# Fitting an antibody to a cupin surface of mixed chemistry

How does an antibody grip a surface where charged, polar and oily groups sit side by side? Covering nonpolar atoms is generally favorable, but stripping water from a polar group is costly unless it finds a new partner. Our target, a cupin from Actinomycetes, poses this problem across a helix, several strands and their loops. All structures and binding changes here come from a computational model, and none is measured.

Target sequence: MTDIDVIAREHLSAAGSATHGRSAAMVAQDGPLRQTVLALRAGSVLGEHNAPLAASIYVLEGSVTVVSASGRLVVNENQLEIIPQERHSVEANEDSVFLLTAVTETHLDSGSSKA

Starting antibody Fv: VH: EVQLVQSGAEVKKPGSSVKVSCKASGYGFTDAYIHWVRQAPGQGLEWIGEIYPYNLETKYNQKFKDRATLTVDKSTSTAYMELSSLRSEDTAVYYCARLDFFDGLELTIVWGQGTLVTVSS VL: DIQMTQSPSSVSASVGDRVTITCKASQSVYNDLAWYQQKPGKSPKLLIYKASSLQSGVPSRFSDSGSGTDFTLTISSLQPEDFATYFCQQLGSAPFTFGGGTKVEIK

The two are predicted to dock like this:
């Protein structure tokens, strides 16, 4: 059993003192399913990367903006949103911690054009 | 594949400057930090600084702040480290490294091959 | 600056031995710690980042433990290709300092 509240508080503190304003821990992994608690200090950015096959962001505390070619999407405390399948970044509007859930790769013929 | 190819070895006189290049390929150049690290012969590793090509933000080890300058050329996907006022103790292999964090947890690092800088009179 | 104190500075060991290397940070780096292997004339190679995260192509005989200030790297059964120098690096707070290194040699 994983206590998300304890991990969230710990990583919020770590992000506050980190040079890049972020701290994270993977809290669940089951095959392609990954769940990461990630904290960002206000004004910090989780840099642009390609989206996984599927991902969601659930804000445990604070507020973030997901930025992509489709636009900017604000996600506030206790809100959950699907991350668009395009390059994106996450900007912290205030000191924030969120649960990132991602499906990285399934079997080779999951409907993706990639092998 | 991600590759970092550094410029060749250099022999320098004390008091001069050196500029080492690090050409990146195989990834979006602005996606990741470029770190610079050196290793004196037979010694450990010493962090010089980093640059984020996306916004050109730099951080330096205080030891090198007055002598080191990190820059990038986005059009050629090349990072540069310039070290001025060279002394014999600056003799080392200088490395560039690409540090990329996925989701804040998985780190991937690719190192350049290293550039030997020899400072002698 | 966060000092990383690595020990031992060298170890003489035989194939099949268990080798443990430690790094101690002068202040907490939480879980933001990396381990590297370096062979003579080569660039460092990342083995593990953020405790328990093996890199692709790294044998399962490498493991780490610890958080905060005290970290260990363990090689459970030393192989001939493991004779190298090992370094830790903290990645929490700049300057991102390295430990002094541990040279693992054939006994």
């Amino acid at each position: 059993m994983t206590d998300i509240d304890v991990i969230a508080r710990e990583h919020l503190s770590a992000a506050g003192s980190a040079t890049h304003g972020r701290s994270a821990a993977m809290v669940a992994q089951d095959g392609p399913l990954r769940q990461t608690v990630l904290a960002l200090r206000a004004g910090s950015v989780l840099g642009e990367h390609n989206a996984p096959l599927a991902a969601s962001i659930y804000v445990l505390e604070g507020s973030v903006t997901v930025v992509s070619a489709s636009g900017r999407l604000v996600v506030n405390e206790n809100q959950l949103e699907i991350i668009p399948q395009e390059r994106h970044s996450v900007e912290a509007n205030e000191d924030s911690v969120f649960l990132l859930t991602a499906v990285t790769e399934t079997h080779l013929d999951s409907g993706s054009s990639k092998a | 594949e991600v590759q970092l190819v550094q410029s060749g070895a250099e022999v320098k006189k004390p008091g001069s400057s050196v500029k080492v290049s690090c050409k990146a390929s195989g990834y979006g150049f602005t996606d990741a930090y470029i770190h610079w690290v050196r290793q004196a012969p037979g010694q450990g590793l010493e962090w010089i600084g980093e640059i984020y090509p996306y916004n050109l933000e730099t951080k330096y080890n205080q030891k090198f702040k007055d002598r080191a300058t990190l820059t990038v050329d986005k059009s050629t996907s090349t990072a540069y480290m310039e070290l001025s006022s060279l002394r014999s103790e600056d003799t080392a292999v200088y490395y560039c490294a690409r540090l990329d964090f996925f989701d804040g947890l998985e780190l991937t690092i690719v190192w350049g091959q290293g550039t030997l800088v020899t400072v002698s009179s | 600056d966060i000092q990383m104190t690595q020990s031992p500075s060298s170890v003489s060991a035989s194939v099949g031995d268990r080798v443990t290397i430690t790094c101690k940070a002068s202040q907490s780096v939480y879980n933001d710690l990396a381990w590297y292997q370096q062979k003579p004339g080569k660039s460092p190679k990342l083995l593990i980042y953020k405790a328990s995260s093996l890199q692709s192509g790294v044998p399962s005989r490498f493991s780490d433990s610890g958080s905060g200030t005290d970290f260990t790297l363990t090689i459970s059964s030393l192989q001939p290709e493991d004779f190298a120098t090992y370094f830790c690096q903290q990645l929490g707070s700049a300057p991102f300092t390295f430990g002094g290194g541990t040279k693992v040699e054939i006994k």

Numbering is sequential along each chain. Antibody residues are marked heavy or light, and all others belong to the target. Each candidate is made from the best design so far, initially the starting Fv.

## 1. Heavy Glu106Trp

Would heavy Glu106Trp, in CDR-H3, bind better or worse than the starting design?

Result: Far worse, by prediction. The glutamate forms a salt bridge with target Arg34, whereas the tryptophan variant cannot be placed reliably. Added bulk or lost charge could be responsible.

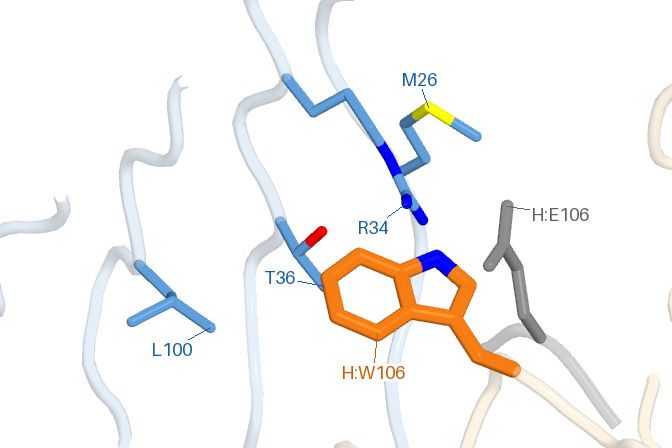
Heavy Glu106Trp is overlaid on the earlier pose, with the old side chain gray, the new one orange, and target Met26, Arg34, Thr36 and Leu100 blue. Here and below, any dashes link polar atoms that lie close in one sampled model; some don't hold up in repeat predictions, and the text doesn't count them.

## 2. Heavy Tyr33Ser + light Tyr30His

How does heavy Tyr33Ser + light Tyr30His compare with the starting design?

Result: It is expected to underperform badly. Heavy Tyr33 rests against target His20, and light Tyr30 against Ala14 in the helix. Both replacements offer less surface for packing, but without a trustworthy structure we cannot divide the blame.

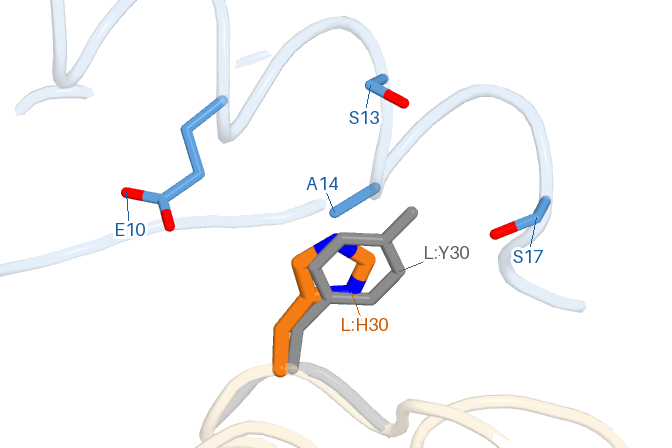
Light Tyr30His is overlaid on the earlier pose beside target Glu10, Ser13, Ala14 and Ser17.

## 3. Light Tyr30Ile + light Ala94Tyr

If we make light Tyr30Ile + light Ala94Tyr, do we lose affinity?

Result: Yes, predicted affinity falls steeply. Light Tyr30 touches target Ala14, while light Ala94 lies against Thr19 and hydrogen-bonds to it through the antibody backbone. A tyrosine might crowd that close approach, though the new arrangement is too uncertain to tell.

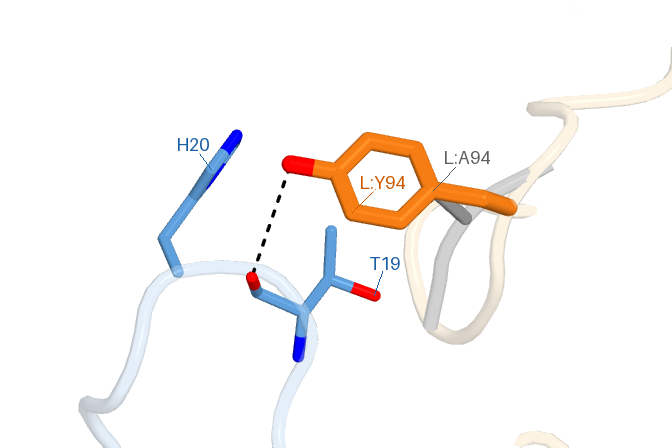
Light Ala94Tyr appears with target Thr19 and His20.

## 4. Heavy Glu50Met + heavy Tyr52Val

True or false: heavy Glu50Met + heavy Tyr52Val, both in CDR-H2, would favor binding?

Result: False; the model strongly disfavors it. Heavy Glu50 hydrogen-bonds to target His20, and heavy Tyr52 only grazes Gly47. No dependable pose emerges for the pair. Methionine is a poor substitute for a carboxylate acceptor, which may contribute.

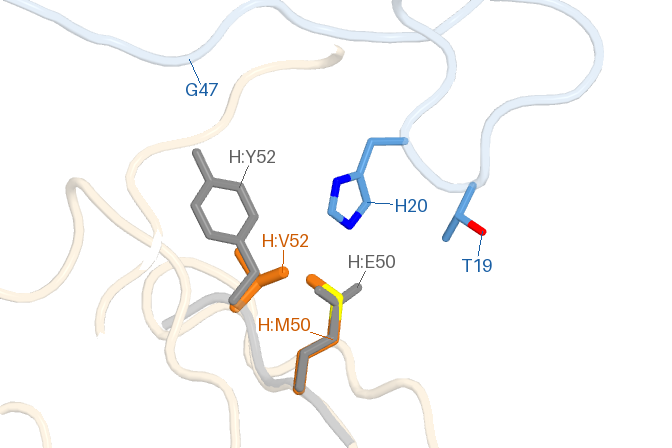
Heavy Glu50Met + heavy Tyr52Val is overlaid on the earlier pose near target Thr19, His20 and Gly47.

## 5. Heavy Asp103Ser + light Tyr30His

Would heavy Asp103Ser + light Tyr30His bind better or worse?

Result: Neither; predicted binding is about the same, so we keep the starting design. Heavy position 103 trades its salt bridge with target Arg34 for contact with His49. Light His30 still touches Ala14 and adds a hydrogen bond to Ser17.

The antibody shifts, gaining some packing but losing hydrogen bonds from heavy Asp100 to His49 and from light Asn31 to Ala24. Since light His30 is tolerated here, heavy Tyr33Ser becomes the likelier cause of the loss in candidate 2.

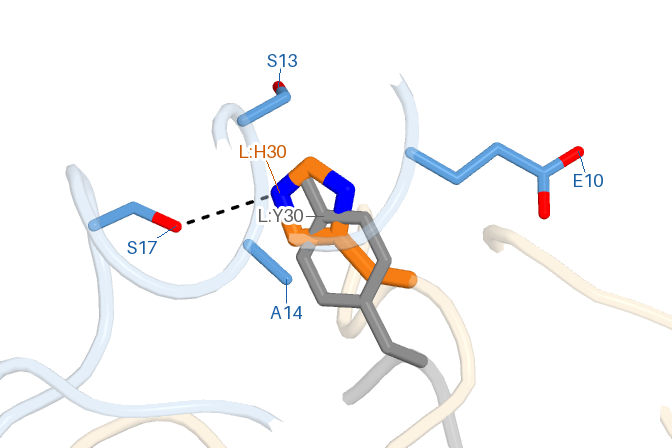
Light Tyr30His is shown with target Glu10, Ser13, Ala14 and Ser17.

## 6. Light Asn31Arg

What does light Asn31Arg, in CDR-L1, do to this binder?

Result: In the model, it roughly matches the starting design, which stays. A hydrogen bond to the backbone of target Ala24 gives way to a salt bridge with Glu10. The pose moves, separating heavy Asp100 from His49 and heavy Glu106 from Arg34, so gains and losses seem to cancel.

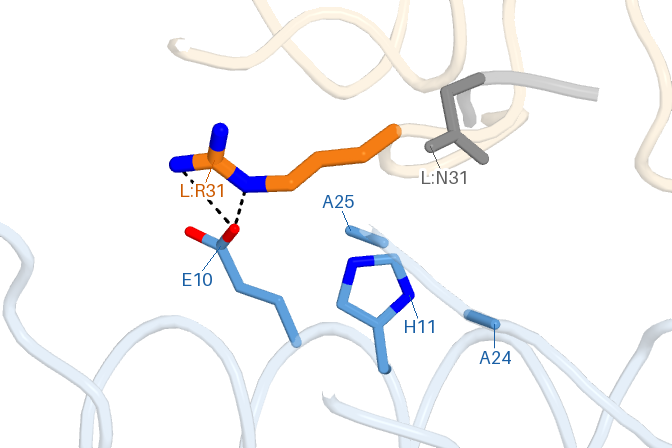
Light Asn31Arg appears with target Glu10, His11, Ala24 and Ala25.

## 7. Heavy Phe101Asp + heavy Asp103Trp

Does heavy Phe101Asp + heavy Asp103Trp, both in CDR-H3, cost us affinity?

Result: No, we gain predicted affinity, and this becomes the best design so far. Where heavy Phe101 leans on target Arg22, aspartate forms a salt bridge. Heavy position 103 gives up its bridge to Arg34, and the tryptophan nestles among Leu46, His49, His88, Ser89, Val90 and Leu100, hydrogen-bonding to the Gly47 backbone. Heavy Leu105 also reaches Leu100 and Ala102.

An indole, with its broad face and single donor, plausibly suits this partly oily pocket. The new charge pair arrives with it, however, so neither earns sole credit.

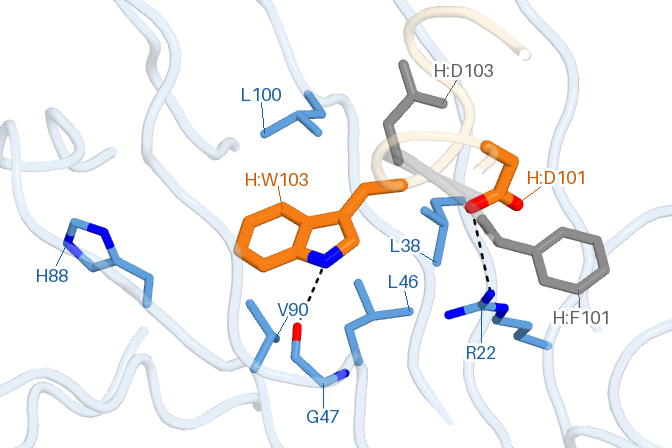
Heavy Phe101Asp + heavy Asp103Trp is shown with target Arg22, Leu46, Gly47, His88, Val90 and Leu100.

## 8. Heavy Lys59Ser + heavy Phe102Tyr

True or false: adding heavy Lys59Ser + heavy Phe102Tyr would favor binding?

Result: True, by prediction, and both carry forward. Shortening heavy Lys59 leaves little of its contact with target Thr19, while heavy Tyr102 keeps the ring against His49 and Pro52. Nearby, heavy Tyr52 gains a hydrogen bond to the Gly47 backbone, and heavy Trp103 exchanges His49 and Ser89 for Ile83. These small adjustments do not clearly explain the gain.

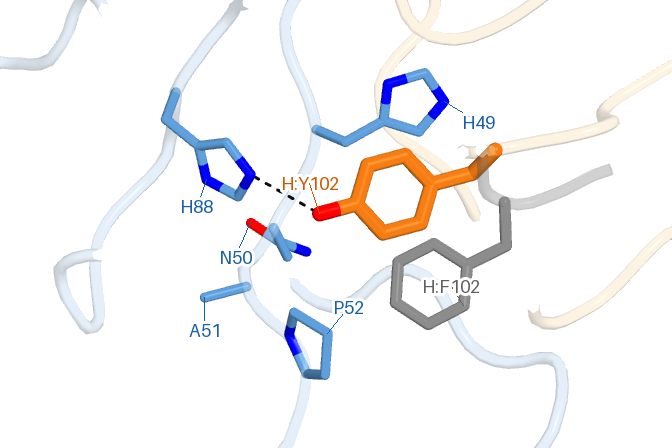
Heavy Phe102Tyr appears with target His49, Asn50, Ala51, Pro52 and His88.

## 9. Heavy Tyr33Asn + light Asn31Leu

Would heavy Tyr33Asn + light Asn31Leu bind better or worse than the best design so far?

Result: Much worse, the model predicts. The heavy substitution removes the ring beside target His20, and a leucine side chain cannot reproduce the hydrogen bond from light Asn31 to the Ala24 backbone. Either loss could matter, and the new complex is too uncertain to interpret.

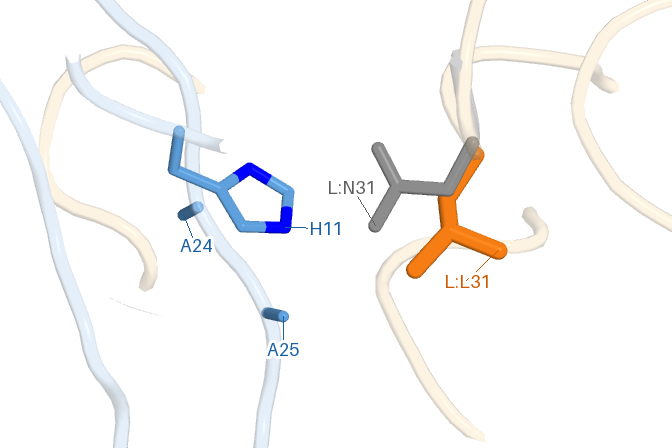
Light Asn31Leu is overlaid on the earlier pose near target His11, Ala24 and Ala25.

## 10. Light Gly92Tyr

How does light Gly92Tyr, in CDR-L3, affect the binder?

Result: It is predicted to outperform the best design so far, and replaces it. Glycine offers only a backbone-to-backbone hydrogen bond with target Thr19. Tyrosine preserves that bond, covers Ala14, Ser17 and Ala18, and hydrogen-bonds to the Ala14 backbone. These small target residues apparently leave room for a ring to lie across the end of the helix.

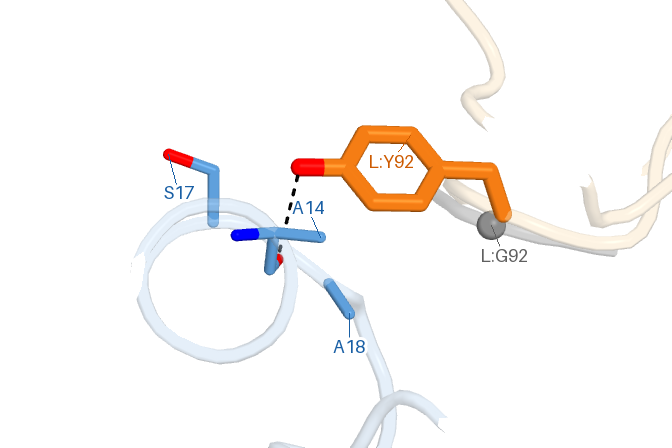
Light Gly92Tyr is shown with target Ala14, Ser17 and Ala18.

## 11. Light Tyr92Phe

If we make light Tyr92Phe, do we lose affinity?

Result: No, computed affinity is roughly kept, and tyrosine stays. Phenylalanine loses the hydrogen bond to target Ala14 but retains the packing and the backbone bond to Thr19. Because only the hydroxyl differs, we can infer that the ring supplies most of the advantage over glycine.

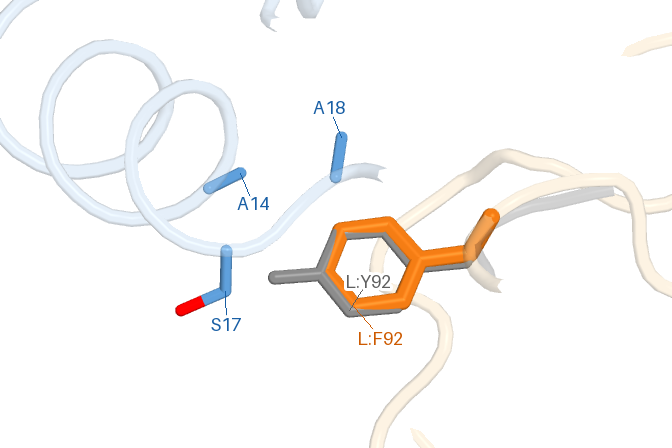
Light Tyr92Phe is shown with target Ala14, Ser17 and Ala18.

## 12. Heavy Tyr33Gly + heavy Glu50Ser

True or false: heavy Tyr33Gly + heavy Glu50Ser would favor binding?

Result: False; predicted binding is far poorer. Both original side chains press against target His20, and the glutamate also hydrogen-bonds to it. Trimming them probably leaves that histidine poorly held, although there is no credible pose to inspect.

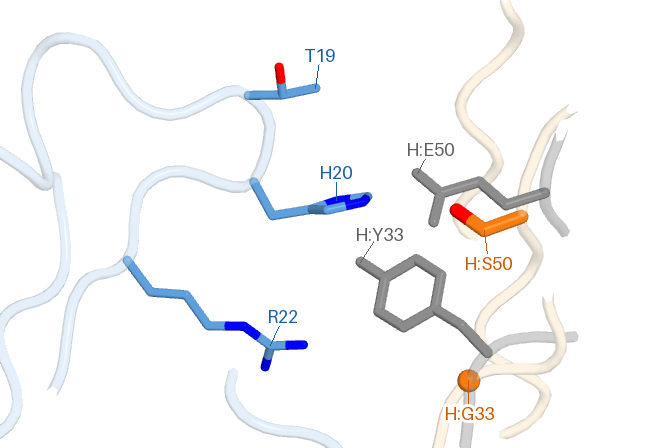
Heavy Tyr33Gly + heavy Glu50Ser appears with target Thr19, His20 and Arg22.

## 13. Heavy Asp31Pro + heavy Tyr33Glu

Would heavy Asp31Pro + heavy Tyr33Glu, both in CDR-H1, bind better or worse?

Result: Worse, by a wide predicted margin. Proline still touches target His49 but loses the aspartate's salt bridge to Arg87 and its backbone hydrogen bond to His49. Heavy Glu33 keeps contact with His20, adds a hydrogen bond to it and pairs with Arg22. These new polar contacts apparently cannot repay what the two substitutions remove.

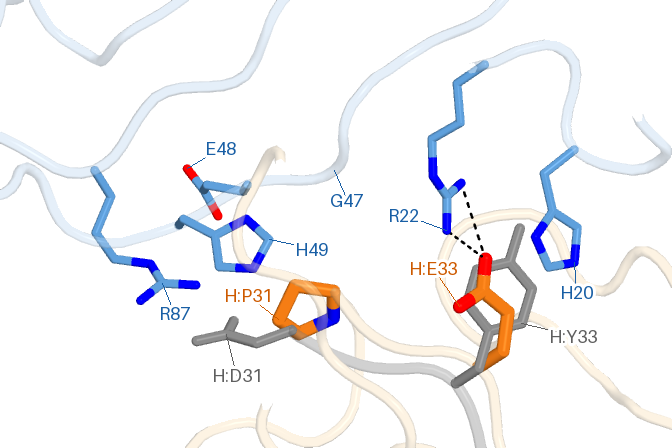
Heavy Asp31Pro + heavy Tyr33Glu is shown with target His20, Arg22, His49 and Arg87.

## 14. Heavy Tyr52Val + light Asn31Thr

How does heavy Tyr52Val + light Asn31Thr compare with the best design so far?

Result: It is expected to fall far short. The original residues hydrogen-bond to the target backbone at Gly47 and Ala24, respectively. Valine finds no lasting contact, and threonine merely brushes His11 and Ala24. Both may lack the necessary reach, and a new bond from heavy Tyr33 to Arg22 does not compensate.

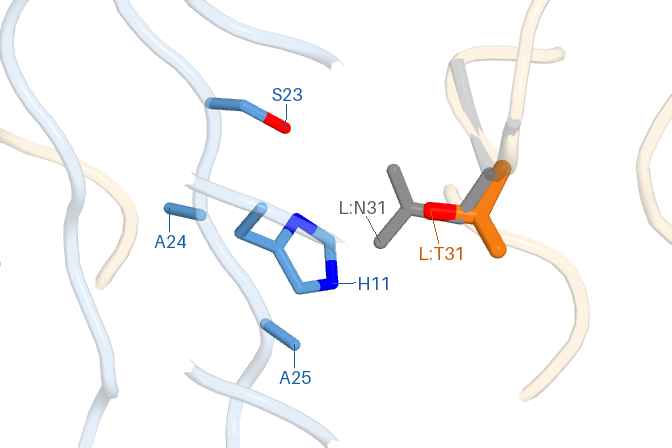
Light Asn31Thr appears with target His11, Ser23, Ala24 and Ala25.

## 15. Heavy Tyr54Leu + light Phe96Leu

Do we give up affinity with heavy Tyr54Leu + light Phe96Leu?

Result: Yes, modelled affinity drops sharply. Heavy Tyr54 lies against target Gly47 and Glu48, and light Phe96 against Thr19 and His20. Neither leucine holds a consistent contact, and heavy Tyr52 loses its bond to Gly47. Hydrophobicity without a ring's shape seems insufficient at one or both positions.

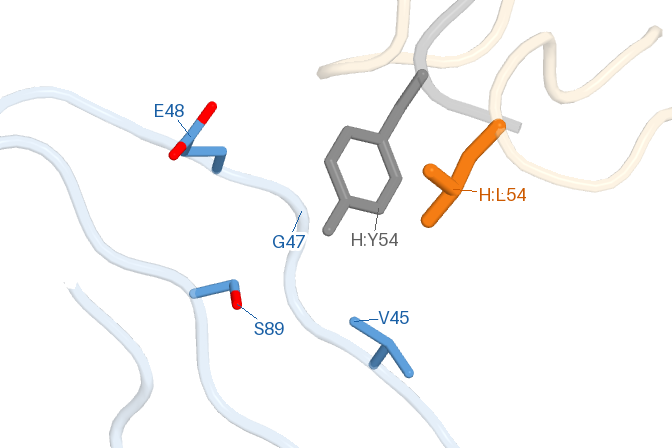
Heavy Tyr54Leu is shown with target Val45, Gly47, Glu48 and Ser89.

## 16. Heavy Asp31Gln + light Tyr92Gly

True or false: heavy Asp31Gln + light Tyr92Gly would favor binding?

Result: False; it is predicted to weaken binding greatly. Glutamine touches target His49 but loses the hydrogen bond there and the salt bridge to Arg87. Glycine retains only the backbone bond to Thr19, undoing the packing gained in candidate 10. That reversal probably explains part of the drop, and the missing charge may add to it.

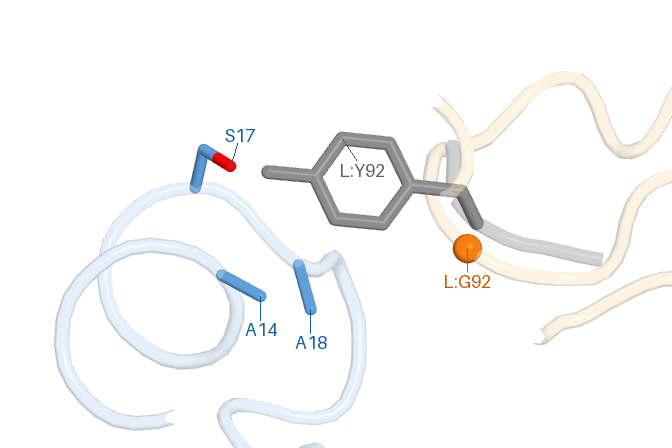
Light Tyr92Gly appears with target Ala14, Ser17 and Ala18.

## What does this target want from a binder?

The best design overall is candidate 10, which carries heavy Lys59Ser + heavy Phe101Asp + heavy Phe102Tyr + heavy Asp103Trp + light Gly92Tyr. It is predicted to bind far better than the start, with a confidently modelled interface.

Its sequence: VH: EVQLVQSGAEVKKPGSSVKVSCKASGYGFTDAYIHWVRQAPGQGLEWIGEIYPYNLETSYNQKFKDRATLTVDKSTSTAYMELSSLRSEDTAVYYCARLDDYWGLELTIVWGQGTLVTVSS VL: DIQMTQSPSSVSASVGDRVTITCKASQSVYNDLAWYQQKPGKSPKLLIYKASSLQSGVPSRFSDSGSGTDFTLTISSLQPEDFATYFCQQLYSAPFTFGGGTKVEIK

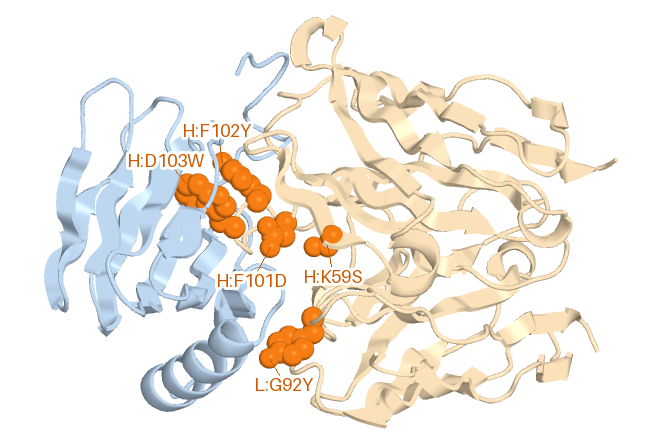
The whole final complex shows the target in pale blue, the antibody in pale orange and side chains that differ from the start as orange spheres.

The predictions favor an aromatic ring at light position 92, over target Ala14, Ser17 and Ala18, with the hydroxyl optional. This is the clearest lesson, because single substitutions isolate it. In CDR-H3 they favor heavy Trp103 in the pocket lined by Leu46, Val90 and Leu100, together with heavy Asp101 opposite Arg22 and heavy Tyr102 against His49 and Pro52.

Paired substitutions give less certain support for the rest. The model prefers target His20 enclosed by the rings of heavy Tyr33 and light Phe96 and the carboxylate of heavy Glu50. It also favors an acid at heavy position 31 facing Arg87, a ring at heavy position 54, and hydrogen-bonding groups that reach the target backbone from heavy Tyr52 and light Asn31.

The predictions argue against shrinking these rings, against tryptophan at heavy position 106 and, more tentatively, against bulk at light position 94. They also caution against counting every new salt bridge as progress, since its worth depends on the packing and hydrogen bonds given up to make it.